Side chains at the interface of a minibinder and an FMN reductase

The target is an NADPH-dependent FMN reductase from Fibrella, or possibly one domain of it: MISILLLGGRQASGPGLAAENSYIAQLTRRFRADGLQPTVHTFYPIDLKEAGNWLKLQPLALYDLVVLQPDFGSLSSGILRQQLSILLGHVHMVRHRTVLITPLPQRTRKRLRTKRRAICLGVARRWVIPCLDTSAVLQAGDEFFQVGTDENLSAVAHELLASELHDAYYNLLMADGQPSADDLPSEAPAWRRYFYSYMTTRR

The starting binder has 82 residues: MRELIEKARRAVEALRRGDFKDFEEFYRVVEEVLDALEELWRALLASNSSDEDIEAFADILEELIEVFLRHYHRLEREEARR

Structure prediction before any mutation:
């Protein structure tokens, strides 16, 4: 059993795609191929404030993976940074495996995407939360967009996102790690384990 | 809550000012700082924490990461020179 929460904006739902081609559906198929039984809960908030208010009420500890791809709407950089930081703080306060996805590519407004990407990377670093950098994964090419659209991603783009999330989960699972006689508790918060990753490397 | 925040801040500041000769001494003090932060963390989990208190923890954690890496890399360079 693997329980997954997706909190995503409009593009996370895979507009214009058959439901089975969205990255969350493709991710579940990858987990099934591994012999797991995935369950997925999705929430598509209108903005970061709704996202934060909703997340505070969720039993986040019951999920094996939390995927965050919030919609930033028209927020200014300062307000976005503040609201995203508060959101990640609440998620991080409940121990579990979380991945933040940076803004998806669009054919327009590339400067805004670049600015928002930098904010995501900075805030995720602040909270020691892994960040999937879509600029590194979806670099260029018409094959990543549906025909006739500037923003709706293709099934191929969603496949790459699913592949990256699948890898990210196992990387997080490996970081939770092997049992250790060296007093690294399995229940330690992610922020504390960050320091132990350095300390166990050089003792 | 305010007392735990101040305790964590003082612990990080003490680490910043420390002069550590080797990794063993450094890690022993780091463990004490991590314990102070975890005490604060557990208190935040046990209550309906305000946005301000969550931001205070985030600020303390960010400073701890900066201070830790600064000492870690300094000790790493000194070890390489021997």
């Amino acid at each position: 059993m693997i329980s997954i929460l997706l909190l995503g904006g409009r593009q996370a739902s895979g507009p214009g795609l058959a439901a089975e081609n969205s990255y969350i559906a493709q991710l579940t198929r990858r987990f099934r191929a591994d012999g797991l039984q995935p369950t997925v809960h999705t929430f598509y908030p209108i903005d970061l404030k709704e996202a934060g208010n909703w997340l505070k009420l969720q039993p986040l500890a019951l999920y094996d993976l939390v995927v965050l791809q919030p919609d930033f709407g028209s927020l200014s950089s300062g307000i976005l940074r503040q609201q995203l930081s508060i959101l990640l703080g609440h998620v991080h306060m409940v121990r579990h495996r979380t991945v933040l996805i940076t803004p998806l590519p669009q054919r327009t407004r590339k400067r805004l995407r670049t600015k928002r990407r930098a904010i995501c990377l900075g805030v995720a670093r602040r909270w020691v939360i892994p960040c999937l950098d879509t600029s590194a994964v979806l670099q260029a090419g018409d094959e990543f967009f549906q025909v006739g659209t500037d923003e709706n991603l293709s099934a191929v783009a969603h496949e790459l996102l699913a592949s990256e999330l699948h890898d990210a989960y196992y990387n997080l699972l490996m970081a939770d790690g092997q049992p250790s006689a060296d007093d690294l508790p399995s229940e330690a918060p992610a922020w504390r384990r960050y320091f132990y990753s350095y300390m166990t490397t050089r003792r | 809550m305010r007392e735990l925040i101040e305790k964590a801040r003082r612990a990080v500041e003490a680490l910043r000012r420390g002069d550590f000769k080797d990794f063993e001494e450094f890690y022993r003090v780091v463990e004490e700082v991590l314990d102070a932060l975890e005490e604060l963390w557990r208190a935040l989990l046990a209550s309906n924490s305000s946005d301000e208190d969550i931001e205070a923890f985030a600020d303390i954690l960010e400073e701890l990461i900066e201070v830790f890496l600064r000492h870690y890399h300094r000790l790493e360079r000194e070890e390489a020179r021997r």

The site is largely helical. One side offers target residues S85, I86, H90, M93, R126 and W127, and the other runs from P189 through W191, R192, F195, Y198 and M199 to R202. The binder lays its second and third helices across this mixture of hydrophobic and positively charged side chains.

Every structure and binding effect here is a computational prediction, not a measurement. Each design makes replacements in the incumbent, the best binder so far, and is compared with it.

1. Carrying E31F, the binder is predicted to attach with about equal firmness. E31, on the second helix, forms a salt bridge with target R192 and a hydrogen bond with Y196. Phenylalanine loses both but still rests against Y196 and M199, while binder Y72 gains a hydrogen bond to the backbone of target Y198. The polar links seem dispensable, or else compensated. The starting binder remains the incumbent.

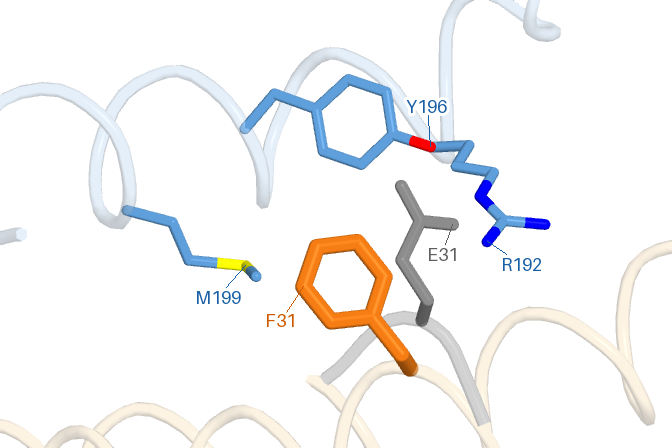
E31F beside target R192, Y196 and M199, with the old side chain gray, the new one orange and the target's residues blue. In every panel, a dashed line is a polar contact in that particular model; only those that persist from model to model count as bonds in the text.

2. With L34F, predicted binding gets better. One turn along the helix, leucine touches target R192, F195 and Y196. Phenylalanine keeps R192 and F195 and trades Y196 for W191 and M199. Binder D35 loses its salt bridge to R192, and Y72 again bonds to the Y198 backbone. A broad ring plausibly fills this hydrophobic patch more fully. L34F is carried forward.

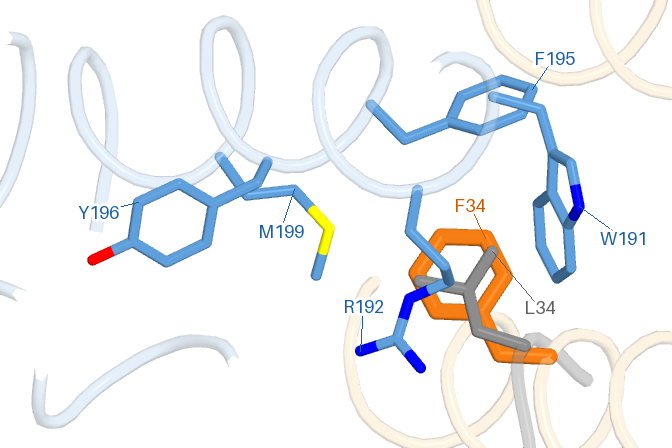
L34F among target W191, R192, F195, Y196 and M199.

3. In terms of modelled binding, L37M+A58G is an improvement over the incumbent. Methionine lies against target W191, as leucine did. On the third helix, A58 rests on target W127, whereas glycine only grazes it and R126. New hydrogen bonds join binder D51 to target H90, E55 to the I86 backbone, and the E55 backbone to R126. Removing a methyl group may let the helix settle closer, but neither replacement can be credited separately. Both are kept.

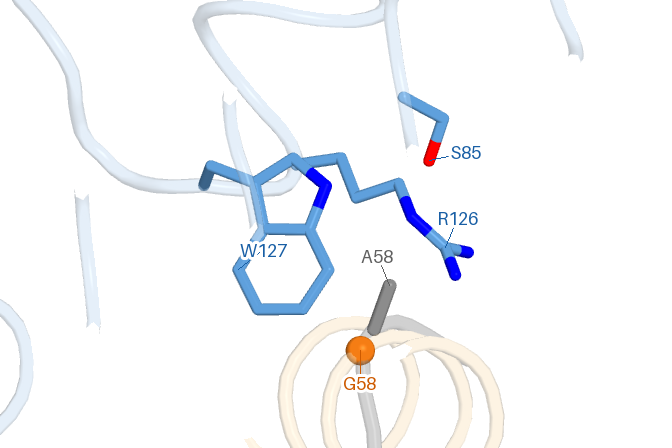
A58G near target S85, R126 and W127.

4. Should the binder carry E38F, its predicted affinity falls steeply. Binder E38 lies against target W191 and forms a salt bridge with R192. The variant has no reliable bound arrangement, so its contacts are unknown. Lost charge pairing and added bulk are both possible causes. E38 stays.

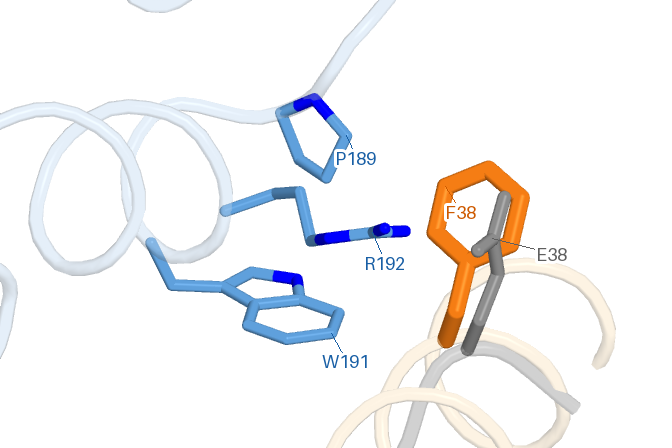
E38F laid onto the earlier design's pose, with target P189, W191 and R192.

5. Carrying F34M, the binder is expected to attach far less firmly. Methionine reaches all the ring's target partners, adds Y196, and restores the salt bridge from binder D35 to R192, although binder V30 loses touch with target M199. The contacts alone do not explain so large a drop. Perhaps a flexible chain fills the space less well than a rigid ring. F34 stays.

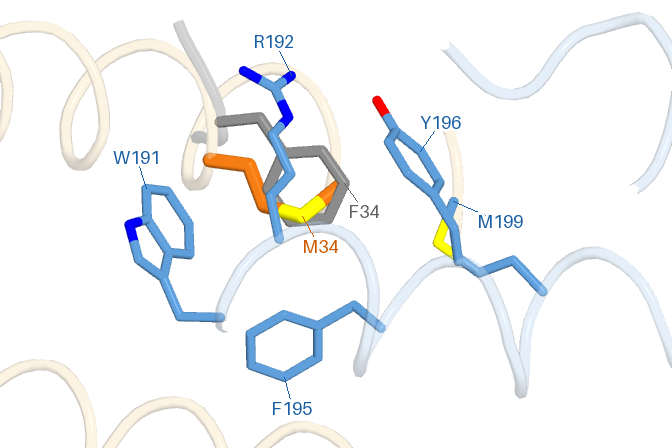
F34M among target W191, R192, F195, Y196 and M199.

6. When it comes to W41F, computed binding gets much worse. Tryptophan, late in the second helix, sits against target M93 and P189. With phenylalanine, the binder cannot be placed with confidence. The replacement looks conservative, but it changes the ring's shape and removes its NH group, and either could matter. The incumbent stands.

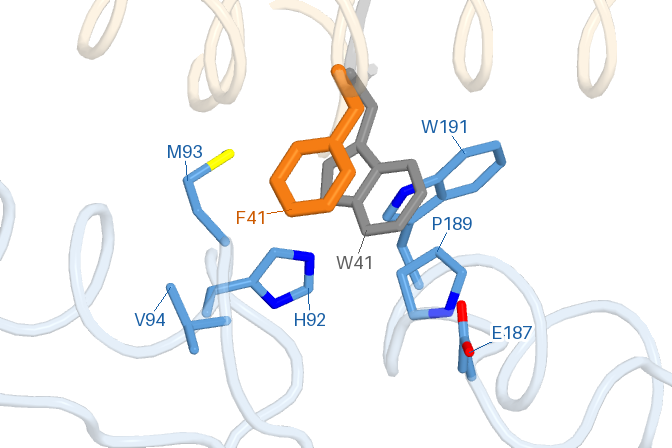
W41F laid onto the earlier design's pose, with target H92, M93, V94, E187, P189 and W191.

7. For predicted binding, S47T+E55L is a step backward. Binder position 47, in a loop, makes no lasting target contact with either side chain. E55 hydrogen-bonds to target S85 and the I86 backbone, and holds R126 through both a salt bridge and its own backbone. Leucine merely leans on S85 and I86. The lost polar network is the likelier cause, though this pair cannot establish that. Neither replacement is kept.

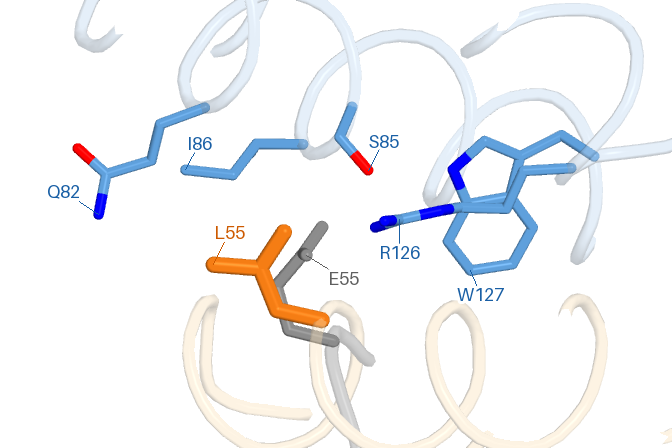
E55L near target Q82, S85, I86, R126 and W127.

8. Should the binder carry E55M+F57T, its modelled affinity falls. Methionine retains the backbone hydrogen bond to target R126 but none of glutamate's side-chain bonds. F57 nestles against target M93, W127 and W191, while the small threonine scarcely reaches W127. Binder L61 also loses target F195. Polar bonds and hydrophobic packing disappear together, so their costs cannot be separated. The incumbent stands.

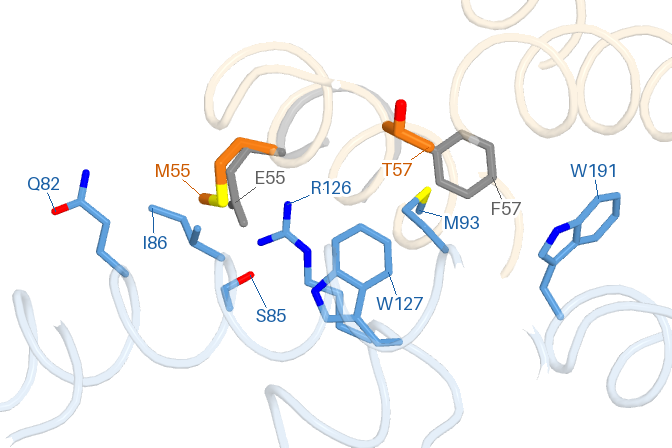
E55M+F57T with target Q82, S85, I86, M93, R126, W127 and W191.

9. Carrying F34L, the binder is predicted to attach much less firmly. The original leucine returns to target R192, F195 and Y196, giving up W191 and M199. Recovering the salt bridge between binder D35 and target R192 does not make up for it. The phenyl ring evidently still matters alongside M37 and G58, and it is retained.

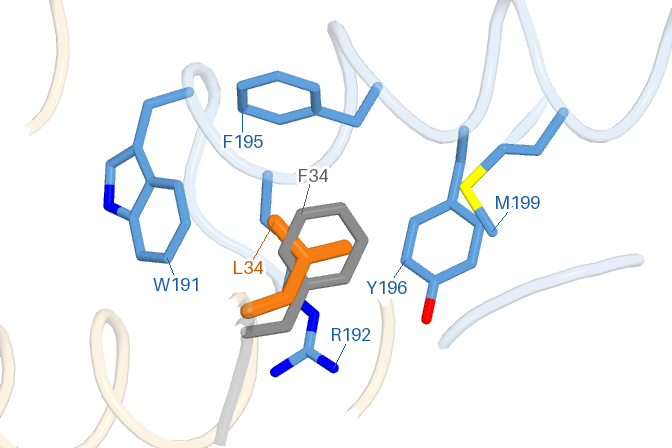
F34L among target W191, R192, F195, Y196 and M199.

10. With E55L alone, predicted binding gets worse. Leucine again touches target S85 and I86 without glutamate's hydrogen bonds or its salt bridge to R126. This replacement is therefore enough to produce a loss like that of design 7, which suggests that this spot needs polar partners. E55 stays.

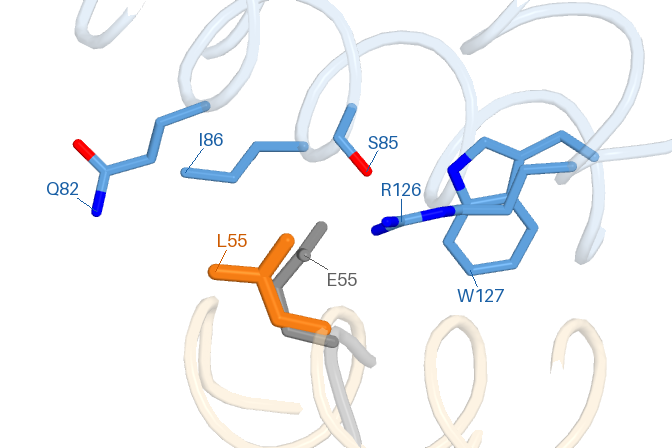
E55L beside target Q82, S85, I86, R126 and W127.

11. In terms of computed binding, F34Y is a long step backward. Phenylalanine is surrounded by target W191, R192, F195 and M199, but tyrosine yields no trustworthy complex. Its extra hydroxyl may find neither room nor a bonding partner there. With the leucine and methionine results, this points to a close fit for the plain phenyl ring, which stays.

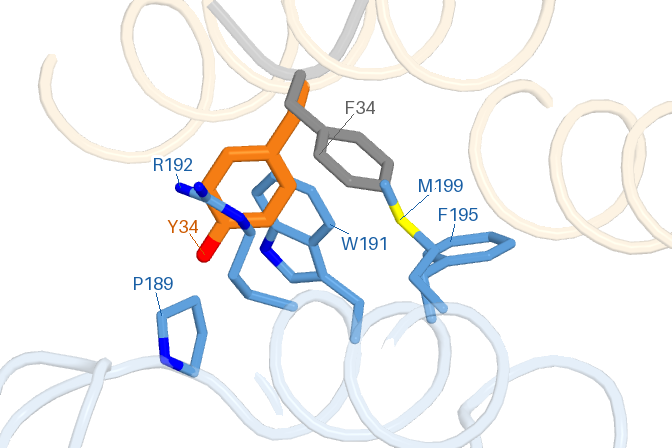
F34Y laid onto the earlier design's pose, with target P189, W191, R192, F195 and M199.

12. Should the binder carry F57Y+F68Q, its expected affinity drops sharply. Both phenylalanines are on the third helix, F57 against target M93, W127 and W191, and F68 against F195, Y198 and M199. The variant's placement is too uncertain to read contacts from. Each replacement brings a polar group to a hydrophobic patch, and either or both could be responsible. Neither is kept.

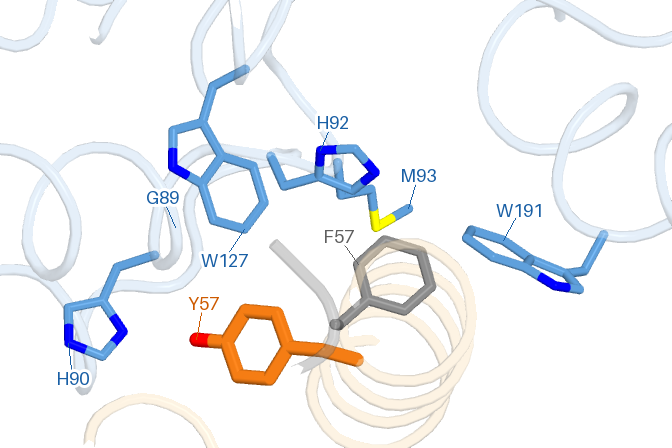
F57Y near target G89, H90, H92, M93, W127 and W191.

13. Carrying L69K+Y72R, the binder is modelled to attach far less firmly. Both original residues rest on target Y198, and Y72 also bonds to its backbone and touches R202. Lysine makes no persistent contact, and arginine only brushes T201. The binder shifts, breaking the links from its Y27 and E76 to target R202. Lost packing and positive charge near that arginine may both contribute. The incumbent stands.

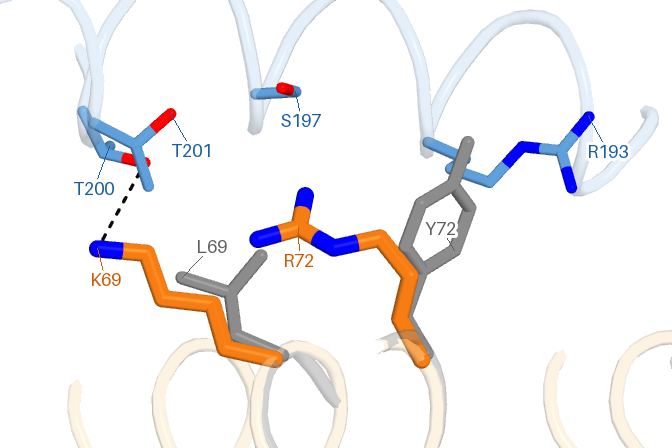
L69K+Y72R, with the old binder laid onto the new pose, near target R193, S197, T200 and T201.

14. When it comes to Y27F+F34L, predicted binding gets much worse. Without its hydroxyl, binder residue 27 still touches target M199 and R202 but loses its hydrogen bond to the R202 backbone. Leucine at 34 again gives up target W191 and M199. Since F34L alone causes a large drop, the cost of Y27F cannot be read here. Both are discarded.

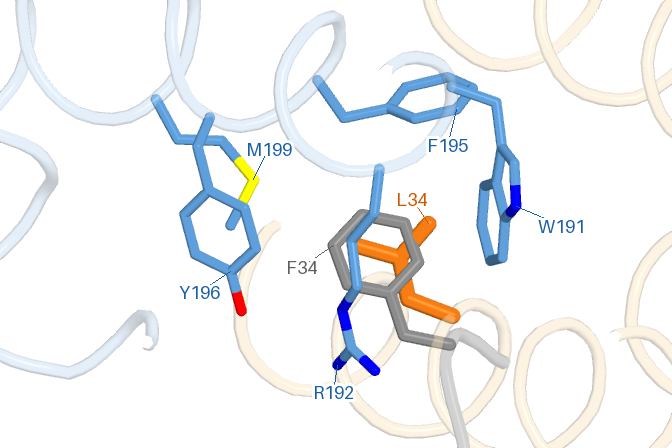
F34L with target W191, R192, F195, Y196 and M199.

15. In terms of modelled binding, W41H improves on the incumbent. Histidine preserves tryptophan's contacts with target M93 and P189 and adds hydrogen bonds to the M93 backbone and to W191. Its compact ring can both donate and accept, and seems to reach partners that tryptophan misses and that phenylalanine could not bond with. W41H is carried forward.

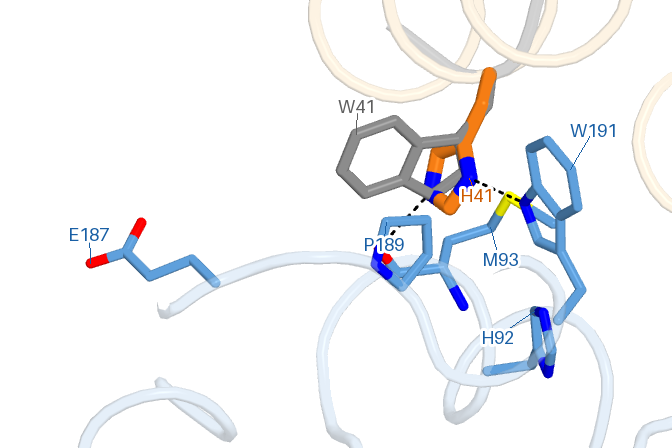
W41H near target H92, M93, E187, P189 and W191.

16. Should the binder carry Y27F+H41F, its predicted affinity falls a long way. The pair removes the groups through which Y27 bonds to target R202, and H41 to target M93 and W191. No dependable complex emerges. Phenylalanine at 41 also fares badly in design 6, so the share of Y27F remains unknown. The incumbent stands.

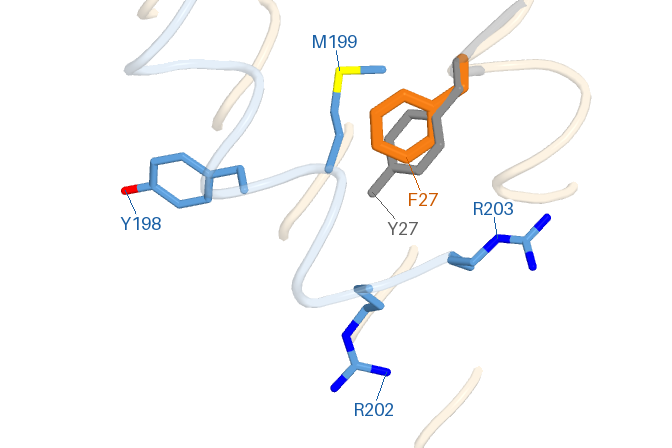
Y27F laid onto the earlier design's pose, with target Y198, M199, R202 and R203.

17. Carrying E38D, the binder is expected to attach about as firmly as before. Aspartate is shorter than glutamate, yet it keeps both the contact with target W191 and the salt bridge to R192. Set beside E38F, this suggests that an acidic group matters more than its exact reach. The incumbent keeps E38.

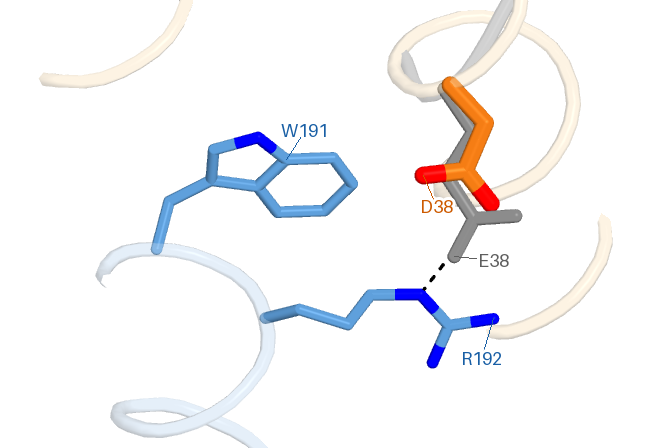
E38D beside target W191 and R192.

The best binder is design 15, which carries L34F+L37M+W41H+A58G. It has a confidently modelled interface and is predicted to bind far better than the start.

Its sequence is: MRELIEKARRAVEALRRGDFKDFEEFYRVVEEVFDAMEELHRALLASNSSDEDIEAFGDILEELIEVFLRHYHRLEREEARR

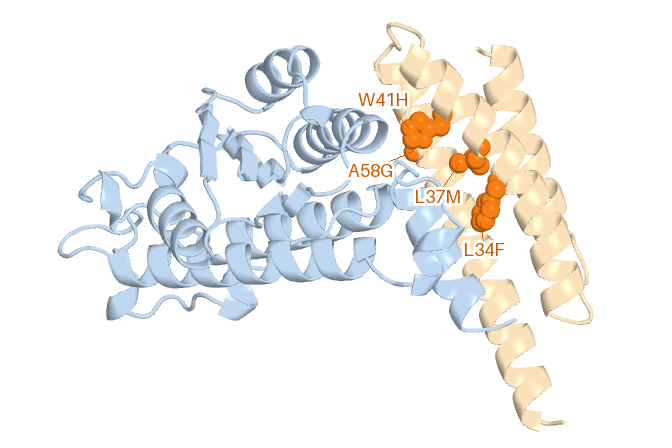
The whole final complex, with the target pale blue, the binder pale orange and the side chains that differ from the start as orange spheres.

For this target, the predictions favor a closely fitted hydrophobic center with polar links around it. Binder position 34 wants phenylalanine against target W191, F195 and M199, in preference to leucine, methionine or tyrosine. Position 41 does best with histidine, bonding to target M93 and W191, and poorly with phenylalanine. Acidic side chains suit position 38, facing target R192, and position 55, facing S85 and R126, so hydrophobic replacements there are best avoided. Position 31 is more forgiving.

The evidence elsewhere comes from paired replacements and is less specific. It favors M37 together with G58, and retaining F57, F68, L69 and Y72 against the target's aromatic residues. Y27 bonds to target R202, but its own worth is unresolved. The predictions discourage putting polar or positively charged side chains on the hydrophobic face of the binder's third helix.